User: Here is a nanobody designed against a STAS domain-containing protein from Nitrospirota. How does it sit on its target?

Starting design: QLQLVESGGGLVQAGGSLRLSCTASGSTLSMGWFRQGPGKEREFVAYINLIGGKTYYADSVKGRFTISRDNAKNTLYLQMNSLKSEDTAVYYCAAWRGQWSVEPVWGKGTRVTVSS

Target: MMTEPSGTNTPQAQAENPRHLAPIGDLSIFEAGEFKEALVKLMANEGLVSLDLSNVDRVDTAAIQLMLAARKQARMLVMGIPEDLQDKLKQLGFTGQLSE

Predicted structure:
């Protein structure tokens, strides 16, 4: 029997699972639950991980904290950080911590 | 159900060009191209978002490949110039439908073969 109960996964199966998240509109307390769940899924497996923020409008402190925590836990490509969000990060003392 | 149909693959000599197309049956948020060469893992090629048209490319294709989309036609394009034998692969279209969804929908792929 060629099949054995092994923990070895094929690299192809993991490579078929790229992760990308592109929120639209506000990231406020009303969106925080869904955003948190999506970020957990984004970082669940190895592979390409990216976050596109070019289409967000308003971002409150809770969403900023979620993104900073996610950035610390995984290397993700963060794209399109709006100038308003960059200004808020600077005011909070986090200049450059979402980007690289 | 969202369906993605790729076309434009074929046999081309090194240094040549091809244009791939991917038509989506419905609305998409972001789209990209991936490829899988013989004996290799599927790898990222290029990405474009719906709004603003921001793009990102794998280092191996920068300057040679251009991703674009026509939202009126729900069609994604990949212009591939200066093709090399290393570009031989099945090219897959990928699309993300929702702002909270991280898993893509995949096309069935179109084969590109670059001969010397």
């Amino acid at each position: 029997m060629m099949t054995e109960p092994s923990g070895t996964n094929t690299p192809q199966a993991q490579a078929e699972n790229p992760r990308h998240l592109a929120p639209i509109g506000d990231l406020s307390i009303f969106e925080a639950g869904e955003f948190k769940e999506a970020l957990v899924k984004l970082m669940a497996n190895e592979g390409l991980v990216s976050l596109d923020l070019s289409n967000v409008d308003r971002v409150d402190t809770a969403a900023i904290q979620l993104m900073l925590a996610a950035r610390k836990q995984a290397r993700m490509l963060v794209m399109g950080i709006p100038e308003d969000l960059q200004d808020k990060l600077k005011q909070l003392g986090f200049t450059g911590q979402l980007s690289e | 159900q969202l369906q993605l149909v790729e076309s434009g693959g074929g046999l081309v000599q090194a240094g040549g060009s091809l244009r791939l197309s991917c038509t989506a049956s419905g609305s998409t948020l972001s789209m990209g191209w991936f490829r899988q060469g013989p004996g290799k893992e599927r790898e990222f090629v290029a990405y474009i978002n719906l709004i603003g048209g921001k793009t990102y490319y794998a280092d191996s294709v920068k300057g040679r490949f251009t991703i674009s989309r026509d939202n009126a036609k729900n069609t994604l394009y990949l212009q591939m110039n200066s093709l090399k034998s290393e570009d031989t692969a099945v090219y897959y279209c990928a699309a993300w439908r929702g702002q909270w969804s991280v898993e893509p929908v995949w096309g069935k792929g179109t084969r590109v073969t670059v001969s010397s």

Advisor: All the structures and binding effects that follow are inferred by computation, not observed. Numbering runs sequentially along each chain, without an antibody scheme.

The binder's long third loop lays Trp100 and Val102 against a target helix and neighbouring residues, while Gln99 meets target Pro23 and Ile24, and Glu103 pairs with target Arg19. Binder Tyr47 and Trp96 both rest on target His20. Nearby, binder Tyr47 and Asn49 hydrogen-bond to Asp52 on a target strand.

User: What happens on mutating binder tryptophan 100 to phenylalanine?

Advisor: The variant ranks lower than its parent, the best design so far. Trp100 touches target Pro23, Leu27, Glu31, Glu34, Phe35 and Ala38, and hydrogen-bonds to Glu34. Phenylalanine gives no reliable pose, perhaps because its smaller ring covers less surface and lacks the indole NH donor. Tryptophan stays.

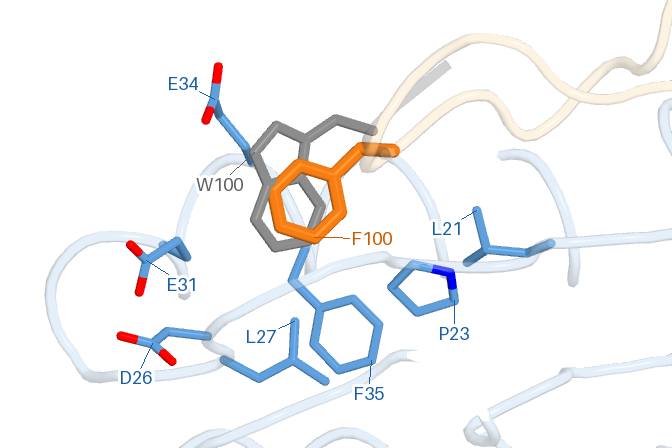
Tryptophan 100 to phenylalanine, with the old side chain gray, the new one orange and target residues, including Leu27, Glu34 and Phe35, blue. Only one of the repeated predictions is pictured each time, with dashes for its possible hydrogen bonds; the description keeps to bonds found in a majority of the models.

User: And tyrosine 47 to arginine?

Advisor: This mutation is predicted to weaken binding and is dropped. Tyr47 lies against target His20 and hydrogen-bonds to both it and Asp52. Arginine could in principle pair with an aspartate, but the variant cannot be placed with confidence. A flexible chain may be a poor substitute for a ring that holds its hydroxyl in position.

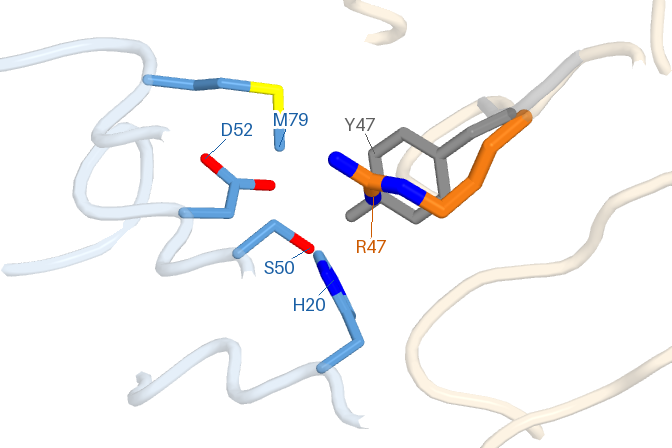
Tyrosine 47 to arginine, overlaid on the parent's pose near target His20 and Asp52.

User: What about glutamine 99 to glutamate?

Advisor: The modelled interaction gets weaker, so glutamine remains. Gln99 sits against target loop residues Pro23 and Ile24 and hydrogen-bonds to the Ile24 backbone. The variant's pose is uncertain. Glutamate has nearly the same shape, which suggests that the added charge or the missing amide donor is responsible.

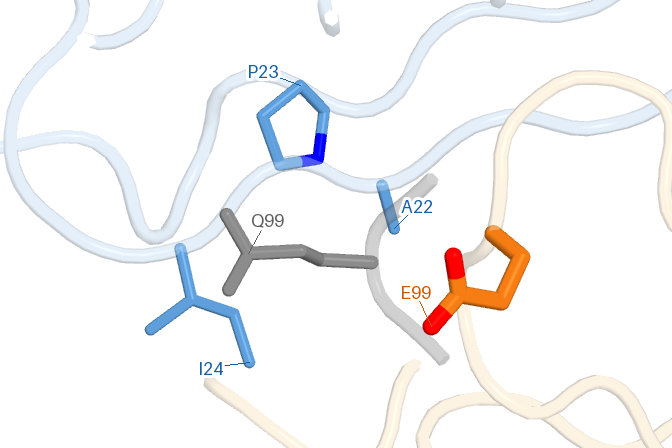
Glutamine 99 to glutamate, overlaid on the parent's pose beside target Pro23 and Ile24.

User: How does glycine 52 to serine fare?

Advisor: It ranks far higher and becomes the parent. Glycine has no stable contact, whereas binder Ser52 touches and hydrogen-bonds to target Ser54, and its backbone bonds to target Asn55. The binder also shifts, bringing its Tyr47 and Asn49 against target Asp52. The gain may come from both the new bonds and this closer seating.

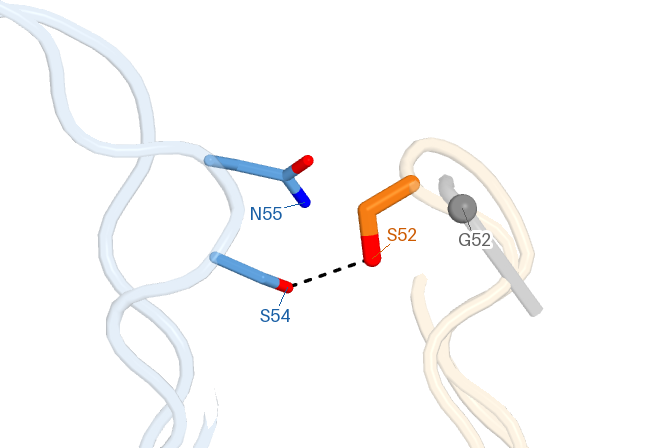
Glycine 52 to serine, with target Ser54 and Asn55.

User: What does tyrosine 47 to histidine do?

Advisor: It is expected to reduce affinity, and Tyr47 is retained. In this parent, tyrosine touches target His20, Asp52 and Met79 and hydrogen-bonds to the first two. Histidine keeps only the His20 interactions, probably because it is too short to span the patch. Binder Asn49 also loses its packing against target Asp52, although Val102 picks up target Arg19.

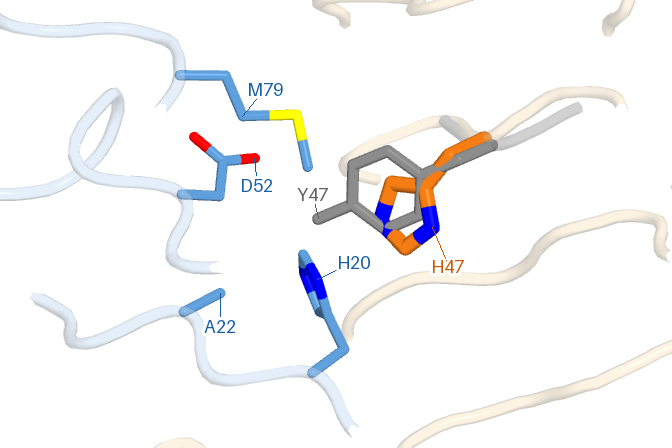
Tyrosine 47 to histidine, with target His20, Asp52 and Met79.

User: And asparagine 49 to aspartate?

Advisor: This variant is expected to be a much weaker binder and is set aside. Asn49 hydrogen-bonds to target Asp52, Ser54 and Asn55. No dependable pose emerges with aspartate, which would remove the amide donor and plausibly put a negative charge beside the target's Asp52 carboxylate.

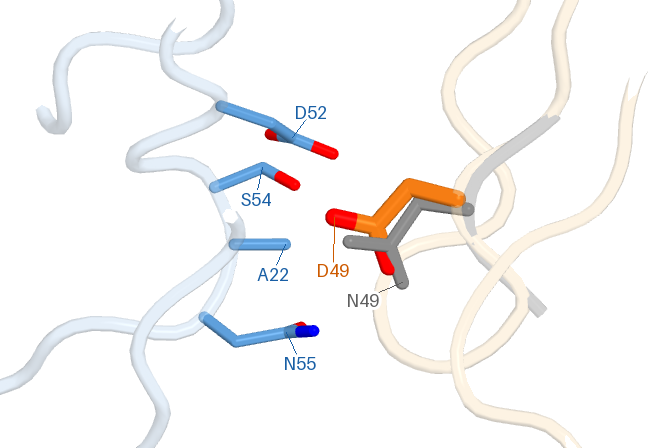
Asparagine 49 to aspartate, overlaid on the parent's pose near target Asp52, Ser54 and Asn55.

User: What comes of glutamine 99 to isoleucine?

Advisor: It ranks far lower, leaving the parent unchanged. The binder's placement becomes unclear, but an isoleucine side chain cannot reproduce glutamine's hydrogen bond to the target Ile24 backbone. Taken with glutamate, this suggests that the site favors a neutral amide, even though target Pro23 and Ile24 are nonpolar.

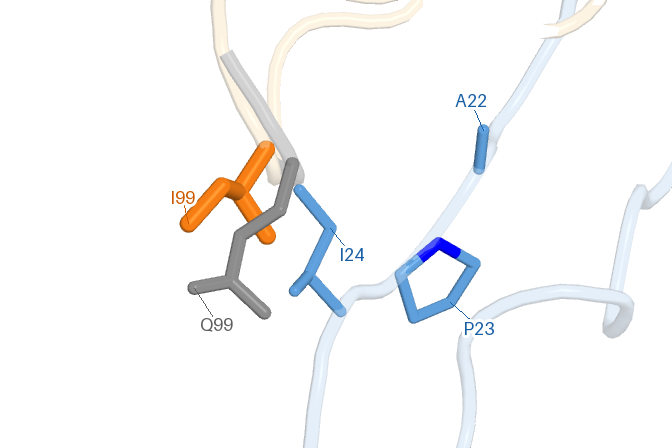
Glutamine 99 to isoleucine, with target Ala22, Pro23 and Ile24.

User: How about tryptophan 96 to serine?

Advisor: The modelled interaction gets much weaker, so Trp96 stays. Its ring rests on target His20, and with serine the complex has no convincing arrangement. Serine probably leaves that histidine poorly covered. The large ring might also support the binder's own loop, though the target contacts cannot show that.

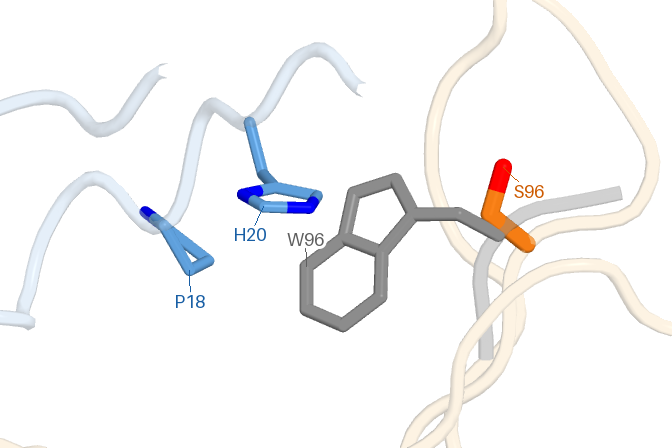
Tryptophan 96 to serine, overlaid on the parent's pose by target Pro18 and His20.

User: And valine 102 to glutamate?

Advisor: The mutation is predicted to weaken binding sharply and is not kept. Val102 nestles among target Leu21, Lys41 and Leu42, while its backbone hydrogen-bonds to that of target His20. The variant has no trustworthy pose. Burying a charge beside the leucines likely costs more than any pairing with the lysine could repay.

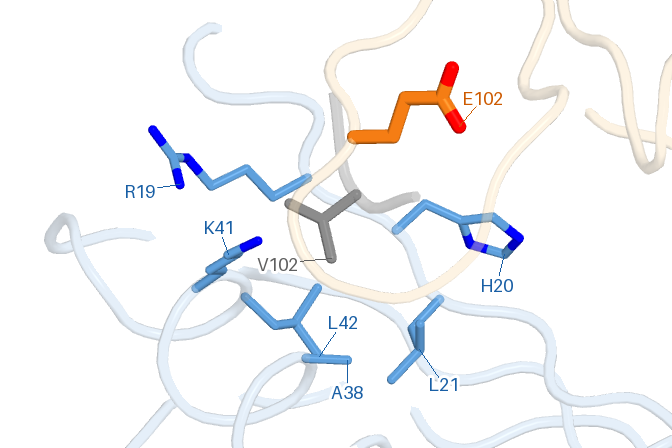
Valine 102 to glutamate, overlaid on the parent's pose among target Leu21, Lys41 and Leu42.

User: What is the effect of asparagine 49 to serine?

Advisor: It ranks far below the parent, which keeps Asn49. Serine preserves the hydrogen bond to target Asn55 but loses those to Asp52 and Ser54. A new bond from binder Tyr56 to the target Gly80 backbone does not compensate. The position seems to need both asparagine's reach and its neutral amide.

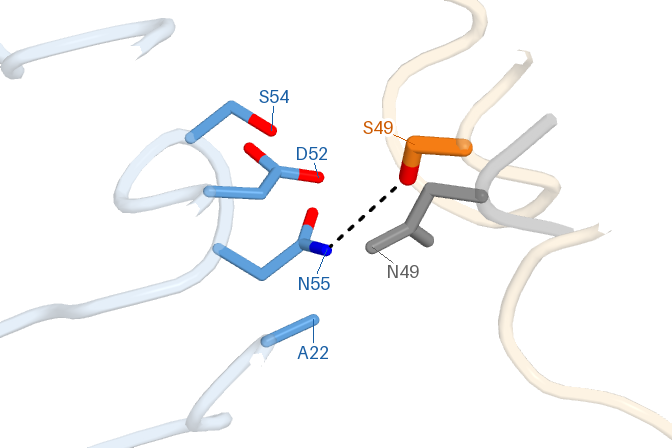
Asparagine 49 to serine, with target Asp52, Ser54 and Asn55.

User: And valine 102 to serine?

Advisor: A weaker binder is expected, so valine stays. Serine still touches target Leu21 and Leu42, but loses Lys41 and the backbone bond to His20. Elsewhere, binder Trp96 gains target Pro18 and Trp100 loses target Pro23. A small polar group appears to suit this largely nonpolar spot less well than valine.

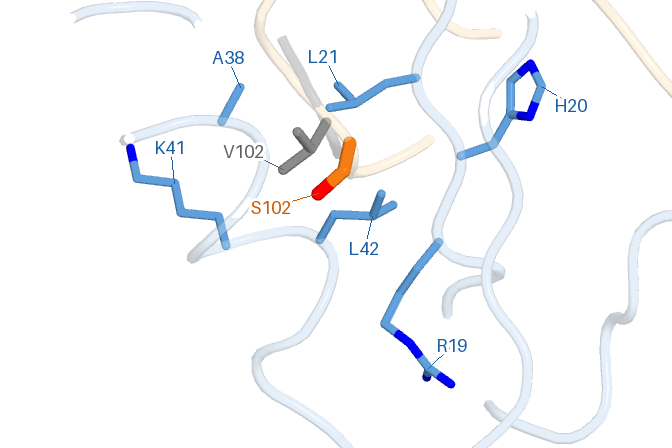
Valine 102 to serine, with target His20, Leu21, Lys41 and Leu42.

User: What happens with leucine 29 to valine?

Advisor: This is expected to enhance affinity, and the variant becomes the parent. Both side chains lie against Ile24 in a target loop, so the contacts do not explain the gain.

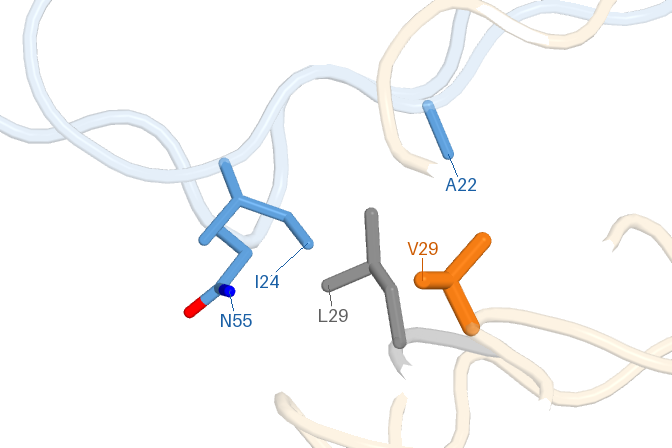
Leucine 29 to valine, with target Ala22, Ile24 and Asn55.

User: How does tryptophan 100 to asparagine do?

Advisor: It ranks far lower and is discarded. Tryptophan spreads across target Pro23, Leu27 and the helix face from Glu31 to Ala38, whereas the variant finds no well-defined pose. Asparagine can donate a hydrogen bond, so a donor without the broad ring is apparently insufficient.

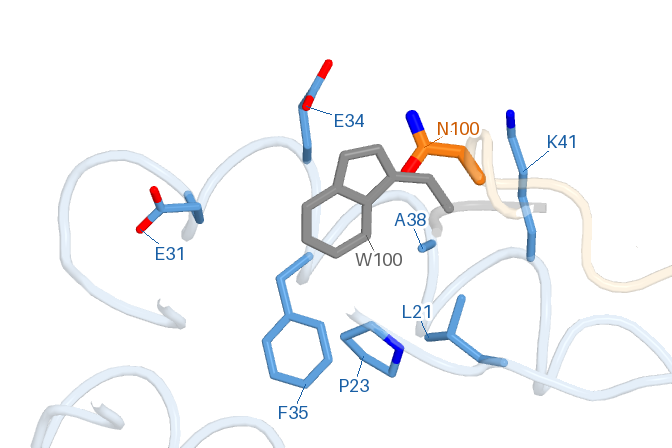
Tryptophan 100 to asparagine, overlaid on the parent's pose near target Glu34, Phe35 and Ala38.

User: What about glutamate 103 to glutamine?

Advisor: Predicted binding is about the same, and the parent keeps glutamate. Glu103 lies against target Arg19 and forms a salt bridge with it, while glutamine only grazes target Asn17 and Arg19. The bridge seems to add little, perhaps because water competes for both charges.

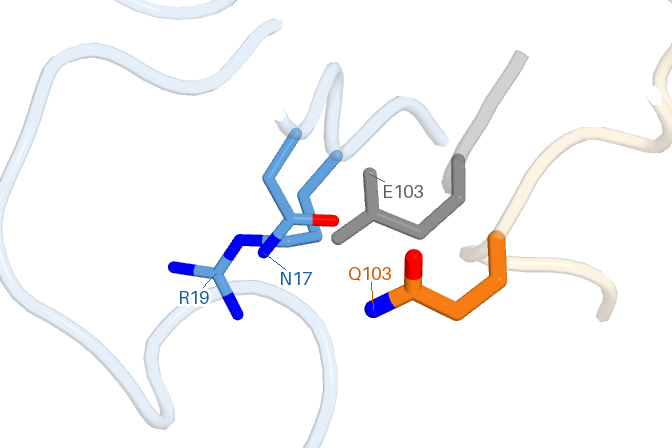
Glutamate 103 to glutamine, with target Asn17 and Arg19.

User: And lysine 54 to leucine?

Advisor: The modelled interaction gets stronger, and leucine is carried forward. Binder Lys54 touches only target Ser54, while leucine also reaches target Met79 and Gly80. A nonpolar side chain plausibly suits the methionine better than a charged one. Elsewhere, binder Trp106 gains a hydrogen bond to target Asn17 and Trp100 loses target Pro23, so the effect may not be wholly local.

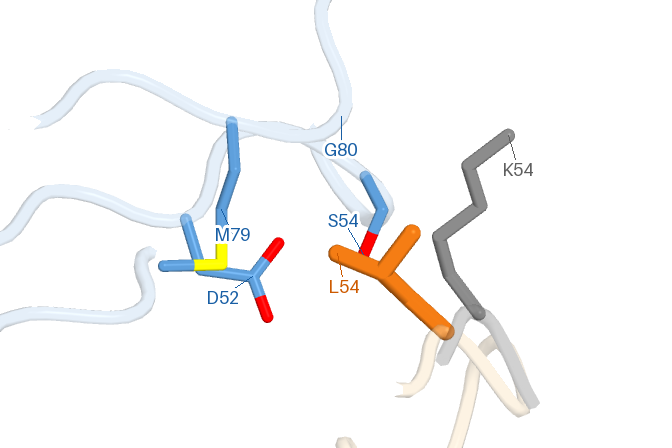
Lysine 54 to leucine, with target Ser54, Met79 and Gly80.

User: What does tryptophan 100 to asparagine do in this parent?

Advisor: It is predicted to weaken binding greatly, so Trp100 remains. Tryptophan's contacts with target Leu27 and the helix, including the Glu34 hydrogen bond, give way to a faint brush with target Leu21 and Ala38. The binder shifts, and its Val102 loses target Arg19. This supports the idea that the indole anchors the loop.

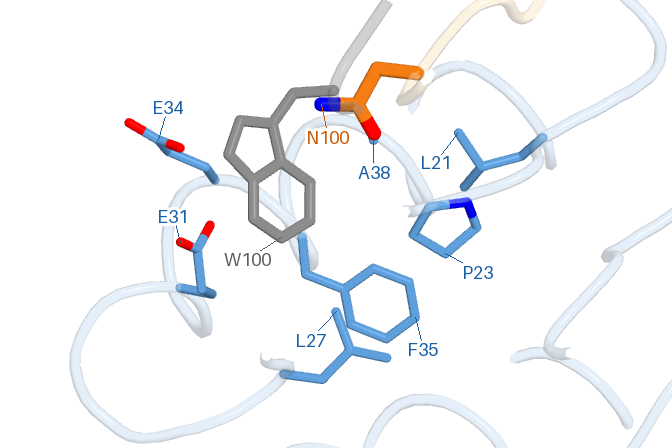
Tryptophan 100 to asparagine, with target Leu21, Leu27, Glu34 and Ala38.

User: Which design comes out best overall?

Advisor: The one combining leucine 29 to valine, glycine 52 to serine and lysine 54 to leucine. It ranks far higher than the start, and its interface is predicted with confidence.

Final design: QLQLVESGGGLVQAGGSLRLSCTASGSTVSMGWFRQGPGKEREFVAYINLISGLTYYADSVKGRFTISRDNAKNTLYLQMNSLKSEDTAVYYCAAWRGQWSVEPVWGKGTRVTVSS

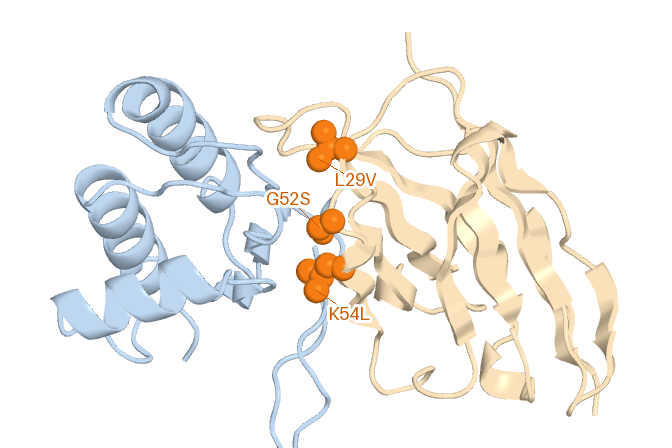
The whole final complex, with the target pale blue, the binder pale orange and side chains that differ from the start as orange spheres.

User: So what does this target want from a binder?

Advisor: The predictions favor tryptophan at binder position 100, offering the target helix a broad ring and a donor for Glu34, and nonpolar valine at 102 beside target Leu21 and Leu42. Around target His20 they favor the large aromatics Tyr47 and Trp96. Neutral amides suit position 49, which bonds to target Asp52, Ser54 and Asn55, and position 99, which bonds to the target Ile24 backbone.

Around that core, the preferred residues are serine at 52 for hydrogen bonding to target Ser54 and Asn55, leucine at 54 against target Met79, and valine at 29 beside target Ile24. The charge at 103 appears dispensable.

The predictions argue against negative charges at 49, 99 and 102, smaller side chains at 47, 49, 96 and 100, arginine at 47, isoleucine at 99 and serine at 102.